# Side-chain recognition between a minibinder and a proline dioxygenase

The starting design was an 88-residue minibinder that laid a short strand and several helices against a strand-rich surface of hypoxia-inducible factor-proline dioxygenase from Neoptera.

Target sequence, possibly a single domain: MVACYPGHGSHYVKHVDNPNRDGRCITAIYYLNLDWDIQKNGGLLRIFPEGWRDQVADIEPLFDRILFFWSDRRNPHEVQPAFKTRYAITLWYFDAAEREEACNRYRESTCSLCSSNLHAKTQSNYRCLNTS

Starting design: GYFKNNGGMFSIPFKKDPQKLVEAGVSAADVRALVEKFAALRTLFLEKLKKHGEGKPLSKEDEAELMAEMKKVEAALAPVMEQLAANQ

Modelled complex:
Amino acid sequence: MVACYPGHGSHYVKHVDNPNRDGRCITAIYYLNLDWDIQKNGGLLRIFPEGWRDQVADIEPLFDRILFFWSDRRNPHEVQPAFKTRYAITLWYFDAAEREEACNRYRESTCSLCSSNLHAKTQSNYRCLNTS
Amino acid sequence: GYFKNNGGMFSIPFKKDPQKLVEAGVSAADVRALVEKFAALRTLFLEKLKKHGEGKPLSKEDEAELMAEMKKVEAALAPVMEQLAANQ
Repeated sequence: MVACYPGHGSHYVKHVDNPNRDGRCITAIYYLNLDWDIQKNGGLLRIFPEGWRDQVADIEPLFDRILFFWSDRRNPHEVQPAFKTRYAITLWYFDAAEREEACNRYRESTCSLCSSNLHAKTQSNYRCLNTS
Repeated sequence: GYFKNNGGMFSIPFKKDPQKLVEAGVSAADVRALVEKFAALRTLFLEKLKKHGEGKPLSKEDEAELMAEMKKVEAALAPVMEQLAANQ
């Protein structure tokens, strides 16, 4: 999934990628932003790791940086407002057992027509949600 | 990097230090393949950006092309992630 944050103060509120055991265990983000100046451009990824209390981890979305973190409730995170177009590609890795459990629950509770929209977003006001 | 440390967060600048993956127990061949796939994706993105100008949304055709290249990266990343998990 290619995420594009238009540089007009676009952001993403604090969230957890996999709060409800959908099978995702690792989030990988690859950043493609040339000449990124955090002071001028913003767009910081701020992570609030579980157990860190008032400490945060701030990641600049620098060109050719890949970042890995646990997708579950251990890593709530946000994208701060960006004032230059911000490009990122997100991958998710699945735990096989949890994914099988999630797929079983999905087959029991939803029709197949509703599932296809999960990897459609590549631009502005982007939510950090994707499937394999 | 690997995921047993606090918060499971780390950064890997592939051009500068892919050896950290080897130090974490990933085979050098799989690291090399991953680096090559990221390089191909990076090159394709820069080509698209040069053509369209910085700050503009990519066309749907360009996004599809990038996503196709991204699937090759995903395939190369899978064995790396498996090896990192096995070394936990």

The structures and binding effects described here, however plausible, were computed rather than measured.

The binder's strand paired with the target through backbone hydrogen bonds from F10 to target F68 and from I12 to target I66. Its third helix covered target Y30, L32, F63 and Y87, with binder R42 forming a salt bridge to target D64. The fourth helix lay across target I89, L91 and Y93, while binder F3, in the first helix, rested against target I26, F68 and W70. Each mutant was compared with the working design, meaning the best design up to that point.

## 1. I12M

Predicted engagement of the target by the I12M mutant persisted essentially unchanged. Methionine kept this strand position's backbone bond to target I66 but gave up isoleucine's packing against target I66 and F68. The pose shifted, and binder S11 lost its hydrogen bond to target R65. Backbone pairing may have mattered more here than side-chain fit. The edit was not kept.

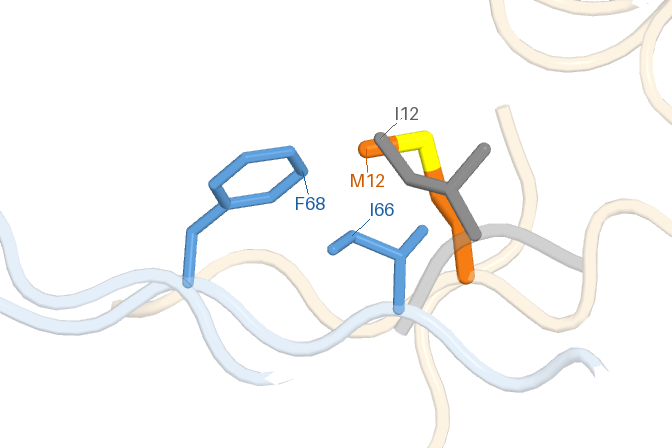
I12M beside target I66 and F68, with the old side chain gray, the new one orange and target residues blue. Each close-up shows one of several predicted models, with close polar atoms joined by dashes; a bond that most other predictions lack is treated as absent in the text.

## 2. K56I

In this binder, K56I did not appreciably alter computed binding. The loop lysine had made a backbone hydrogen bond to target Y87, which isoleucine only grazed. Binder M81 also lost contact with target I26 and Y93. These losses appeared tolerable, but the working design retained lysine.

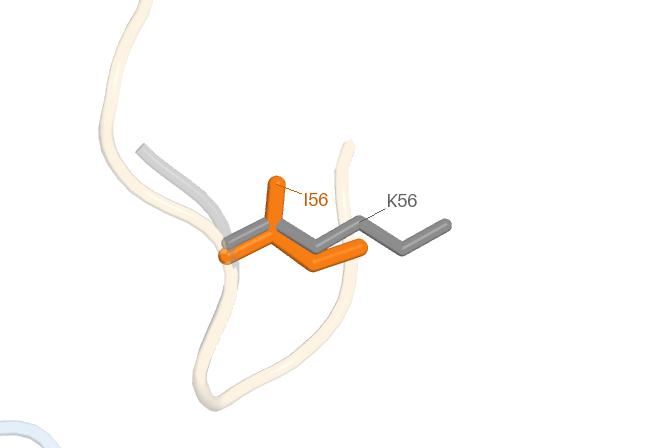
The K56I site, with no target residue near enough to be drawn.

## 3. R42L

With R42L, predicted binding went down. Arginine in the third helix had lain against target F63 and D64, pairing its positive charge with the aspartate. Leucine, shorter and uncharged, cannot form that salt bridge, a likely cause of the decline. The mutant could not be placed reliably on the target, so its contacts remained uncertain. Arginine stayed.

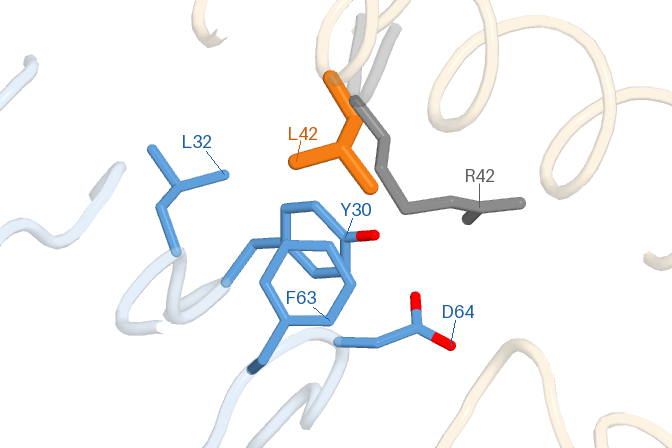
R42L among target Y30, L32, F63 and D64.

## 4. F10Y

Under F10Y, the modelled interaction with the target was largely unaffected. Like phenylalanine, tyrosine in the binder's strand both paired with the backbone of target F68 and packed against that residue. Its extra hydroxyl found no evident partner, and binder M81 slipped away from target I26 and Y93. The edit was set aside.

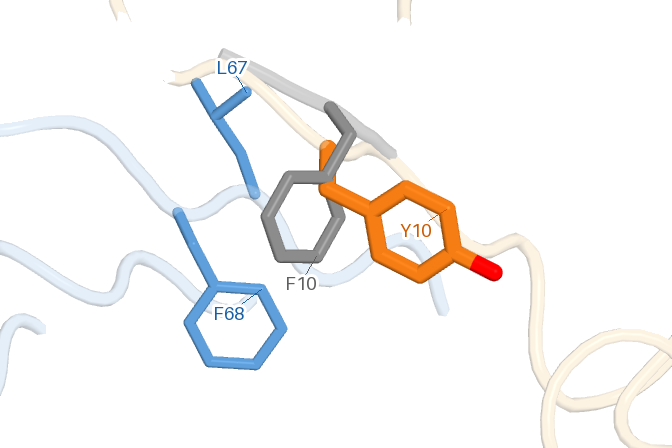
F10Y next to target L67 and F68.

## 5. E74R

Judged against the working design, the E74R mutant's predicted hold was neither firmer nor looser. Glutamate in the fourth helix had only brushed target Y93, whereas the longer arginine lay against target L91 and Y93 and made a backbone hydrogen bond to the latter. Elsewhere, binder E63 reached target V2 and binder M81 left target Y93. The added contacts brought no clear benefit, and glutamate remained.

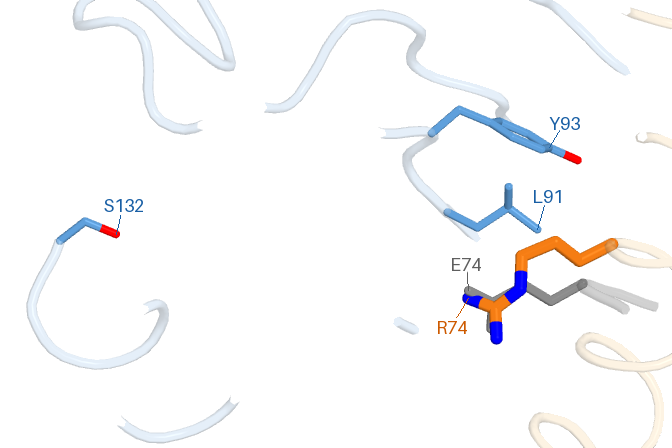
E74R with target L91, Y93 and S132.

## 6. F45M

Modelling of F45M indicated essentially unaltered binding. Methionine took over this third-helix position's contacts with target L32 and Y87, suggesting that a flexible nonpolar chain could stand in for the ring. Binder G8 also gained a backbone bond to target W70. The edit was not carried forward.

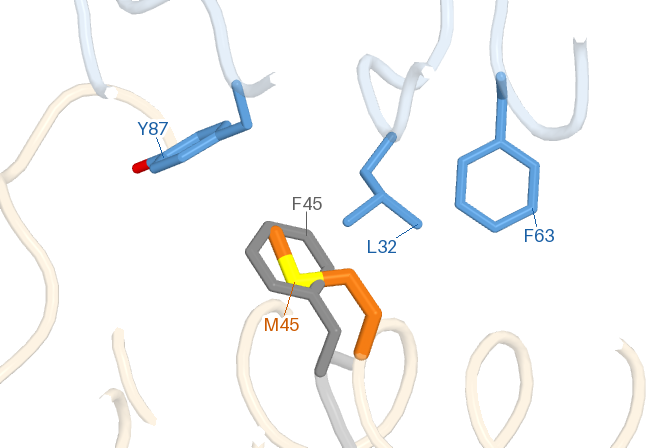
F45M near target L32, F63 and Y87.

## 7. L58I

Computed engagement by the L58I mutant remained much as before. The loop leucine had no persistent partner, while its beta-branched isomer settled against target Y87, and binder E63 met target Y126. The extra packing apparently counted for little, so the starting sequence remained the working design.

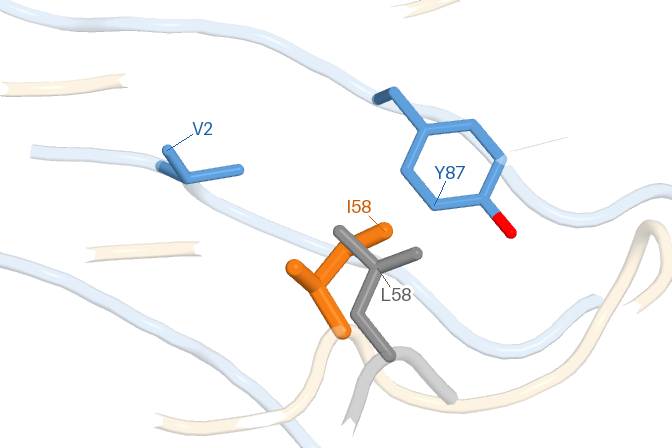
L58I alongside target V2 and Y87.

## 8. F10L

In this binder, F10L boosted predicted binding greatly. Leucine preserved the strand's backbone bond to target F68 but gave up the ring's packing on that residue, which binder L21, in the second helix, now contacted. New backbone pairs formed on either side, from binder G8 to target W70 and from binder F14 to target D64. Binder G7 lost its bond to target N75, and binder L77 its contact with target Y93.

A plausible reading is that an aromatic ring, whether phenylalanine or tyrosine, was too bulky to let the strand settle along its full length. The G8 bond alone seemed insufficient, having also appeared with F45M. F10L entered the working design.

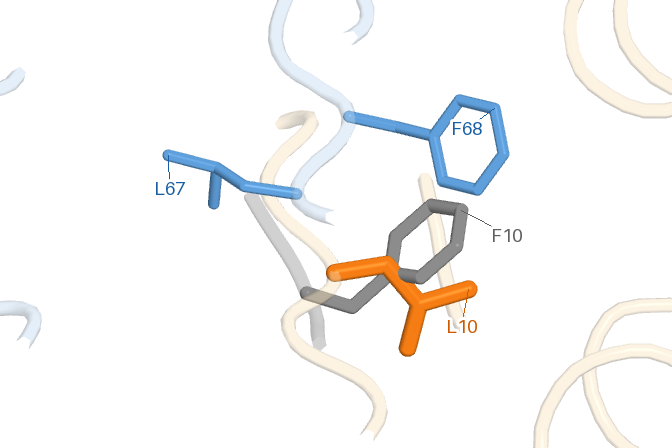
F10L next to target L67 and F68.

## 9. K56S

With K56S, computed binding went down. The loop's backbone bond to target Y87 disappeared, and serine made no lasting contact. Binder G8 also lost its pairing with target W70, although binder E74 gained a hydrogen bond to target T122. Because K56I had shed the same loop bond without penalty in the earlier background, the shortened strand pairing may better explain this decline. Lysine was retained.

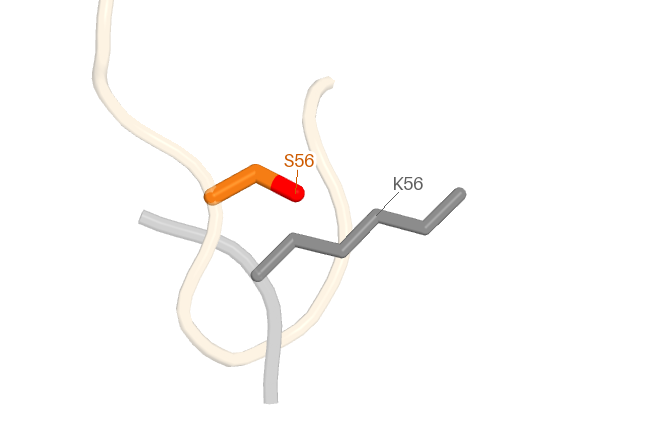
The K56S site, with no target residue within drawing distance.

## 10. A85M

Under A85M, interaction with the target was predicted to be disfavoured. Alanine, late in the fourth helix, had skimmed target C25, I26 and W70, and methionine packed against the last two. Binder L10 gained contact with target F68, but binder L21 and L84 lost theirs, and binder M81 left target A28. The larger side chain may have made room for itself at the expense of surrounding packing. The edit was dropped.

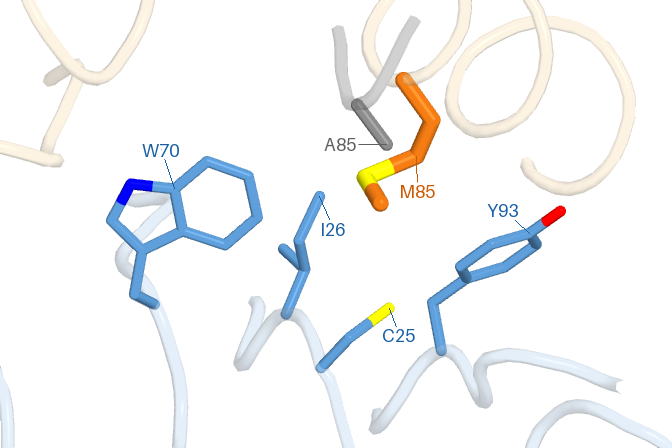
A85M among target C25, I26, W70 and Y93.

## 11. M70R

Judged against the working design, the M70R mutant's modelled hold was firmer. Methionine in the fourth helix had rested on target I89 and L91. Arginine kept the first contact and exchanged the second for a hydrogen bond to the backbone of target T90, while binder K4 gained contact with target W70. Arginine's aliphatic stem could plausibly supply packing while its tip satisfied a backbone carbonyl. M70R joined F10L in the working design.

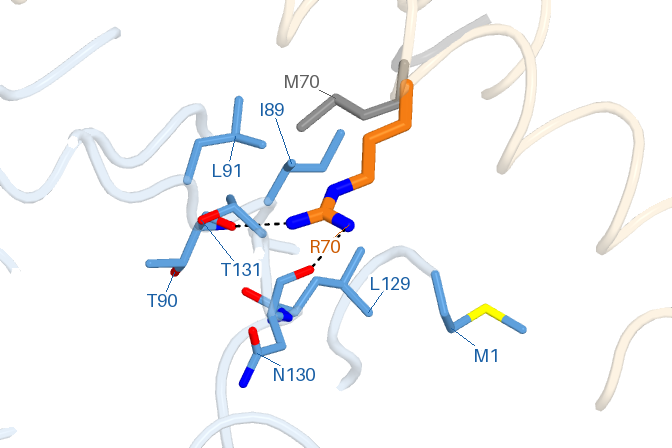
M70R with nearby target residues, including I89, T90 and L91.

## 12. R70I

Modelling of R70I indicated improved binding. Isoleucine gave up the bond to target T90 yet stayed against target I89. Binder L41 and R42 gained packing on target Y30, as did binder E63 on target Y126, while binder M67 and M81 left target M1 and A28, respectively. The hydrogen bond was evidently dispensable, and a compact, branched side chain may have seated the helices better than either arginine or methionine. Isoleucine was carried forward.

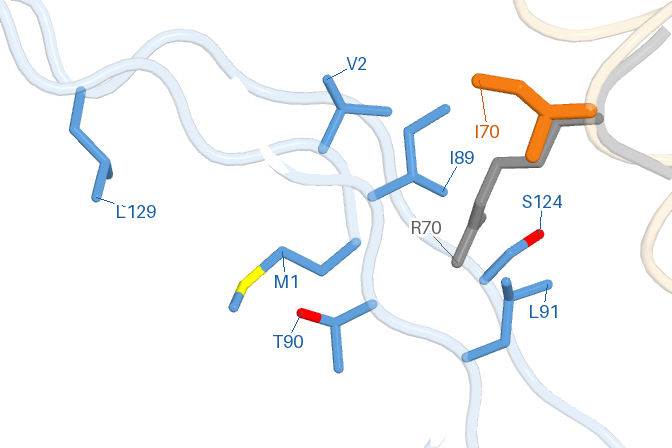
R70I with nearby target residues, including V2, I89, T90 and L91.

## 13. F38L

Predicted engagement by the F38L mutant persisted at about the same level. Phenylalanine in the third helix had spanned target Y30 and I66, whereas leucine reached only Y30. The ring's additional reach therefore seemed to contribute little. The working design kept phenylalanine.

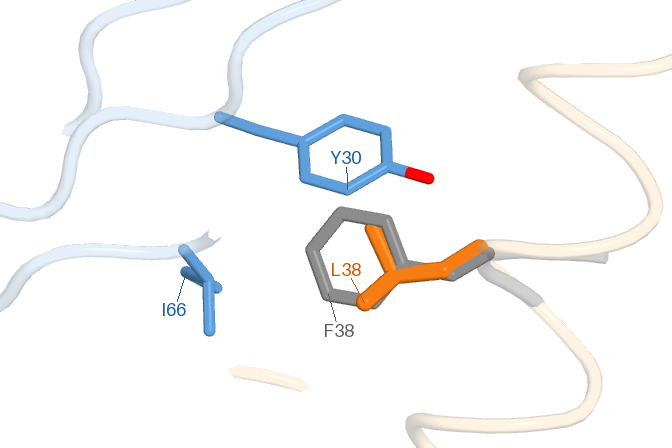
F38L beside target Y30 and I66.

## 14. A78T

In this binder, A78T made little difference to expected binding. Alanine in the fourth helix had scarcely reached target Y93 and T122. Threonine leaned on target K121 and hydrogen-bonded to target T122, but binder E74 lost its own bond to that residue. One polar contact apparently replaced another, and the edit was not adopted.

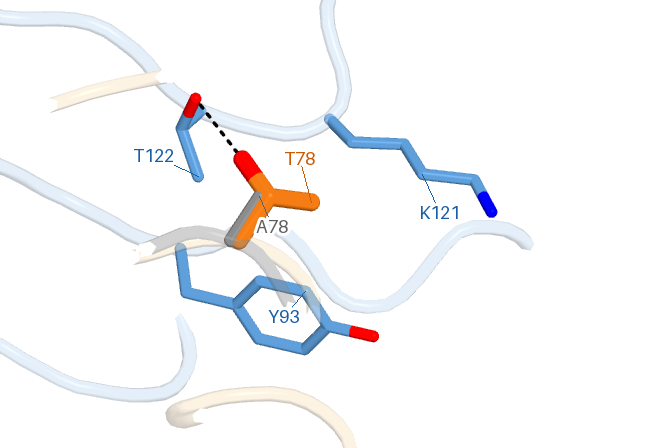
A78T near target Y93, K121 and T122.

## 15. E54Q

With E54Q, computed binding more or less stayed put. Both loop residues lay against target K84 and bonded to the backbone of target T85, though glutamine packed on target Y87 in place of T85. Binder I70 also reached target Y126. A negative charge seemed unnecessary here, despite the neighbouring lysine. Glutamate remained.

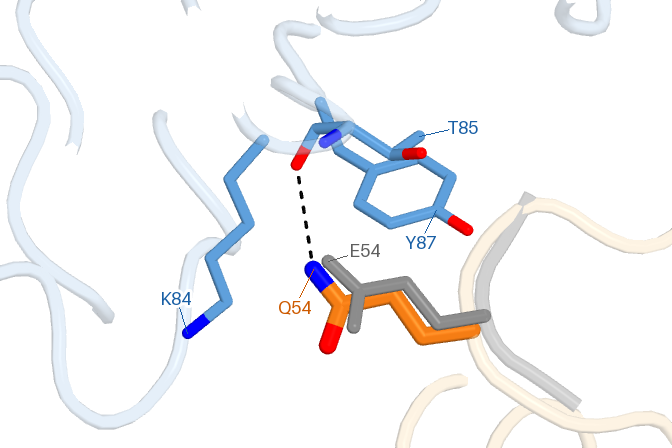
E54Q alongside target K84, T85 and Y87.

## 16. L10P

Under L10P, the modelled interaction was disfavoured. Proline made only glancing contact with target L67 and F68, and the backbone bond to F68 vanished, as did that between binder G8 and target W70. Binder M9 traded target I47 for F68, and binder F3 left target I26. Proline lacks an amide hydrogen and constrains the backbone, which probably disrupted the strand pairing. Leucine stayed.

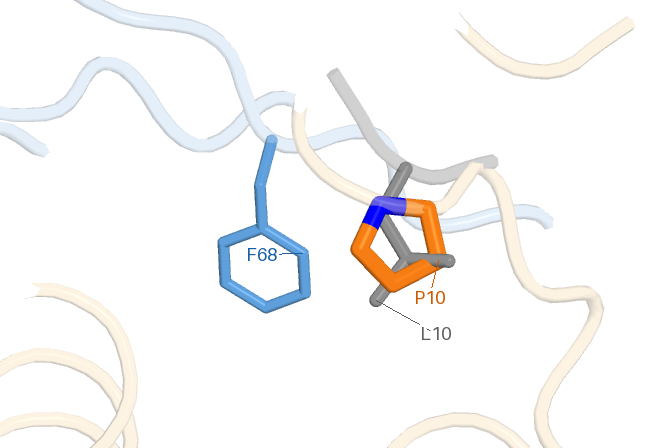
L10P next to target F68.

## The resulting design and the target's preferences

The best design overall was F10L/M70I, predicted to bind far better than the start, with a confidently modelled interface.

Final sequence: GYFKNNGGMLSIPFKKDPQKLVEAGVSAADVRALVEKFAALRTLFLEKLKKHGEGKPLSKEDEAELMAEIKKVEAALAPVMEQLAANQ

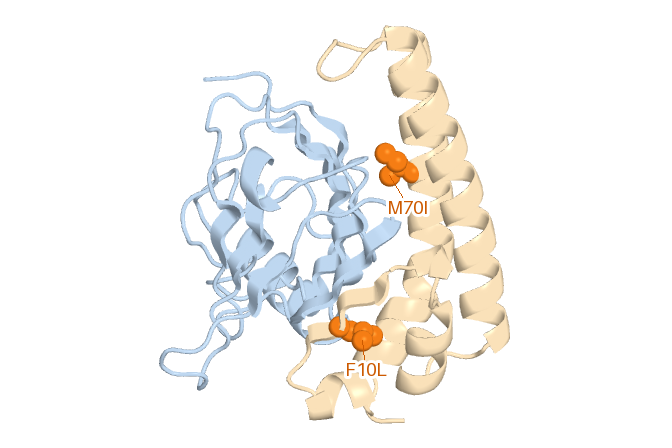
The whole final complex, with the target pale blue, the binder pale orange and the F10L/M70I side chains as orange spheres.

The predictions favoured extended backbone pairing, joining binder G8, L10, I12 and F14 to target W70, F68, I66 and D64, respectively. Binder position 10 was best served by leucine, rather than an aromatic ring or proline. Nonpolar binder residues F3, L21, L77, M81 and L84 gathered around target F68, although their individual contributions were untested.

On the binder's helices, the predictions favoured arginine at 42, opposite target D64, and isoleucine at 70, against target I89. Binder positions 38 and 45 tolerated leucine and methionine, respectively, so nonpolar packing there appeared not to require a ring.

The computed results argued against leucine at binder position 42, serine at 56 and the added bulk of methionine at 85. Extra contacts at binder positions 58, 74 and 78 brought no clear predicted gain, suggesting that a side chain was best judged by how well it let the whole interface settle.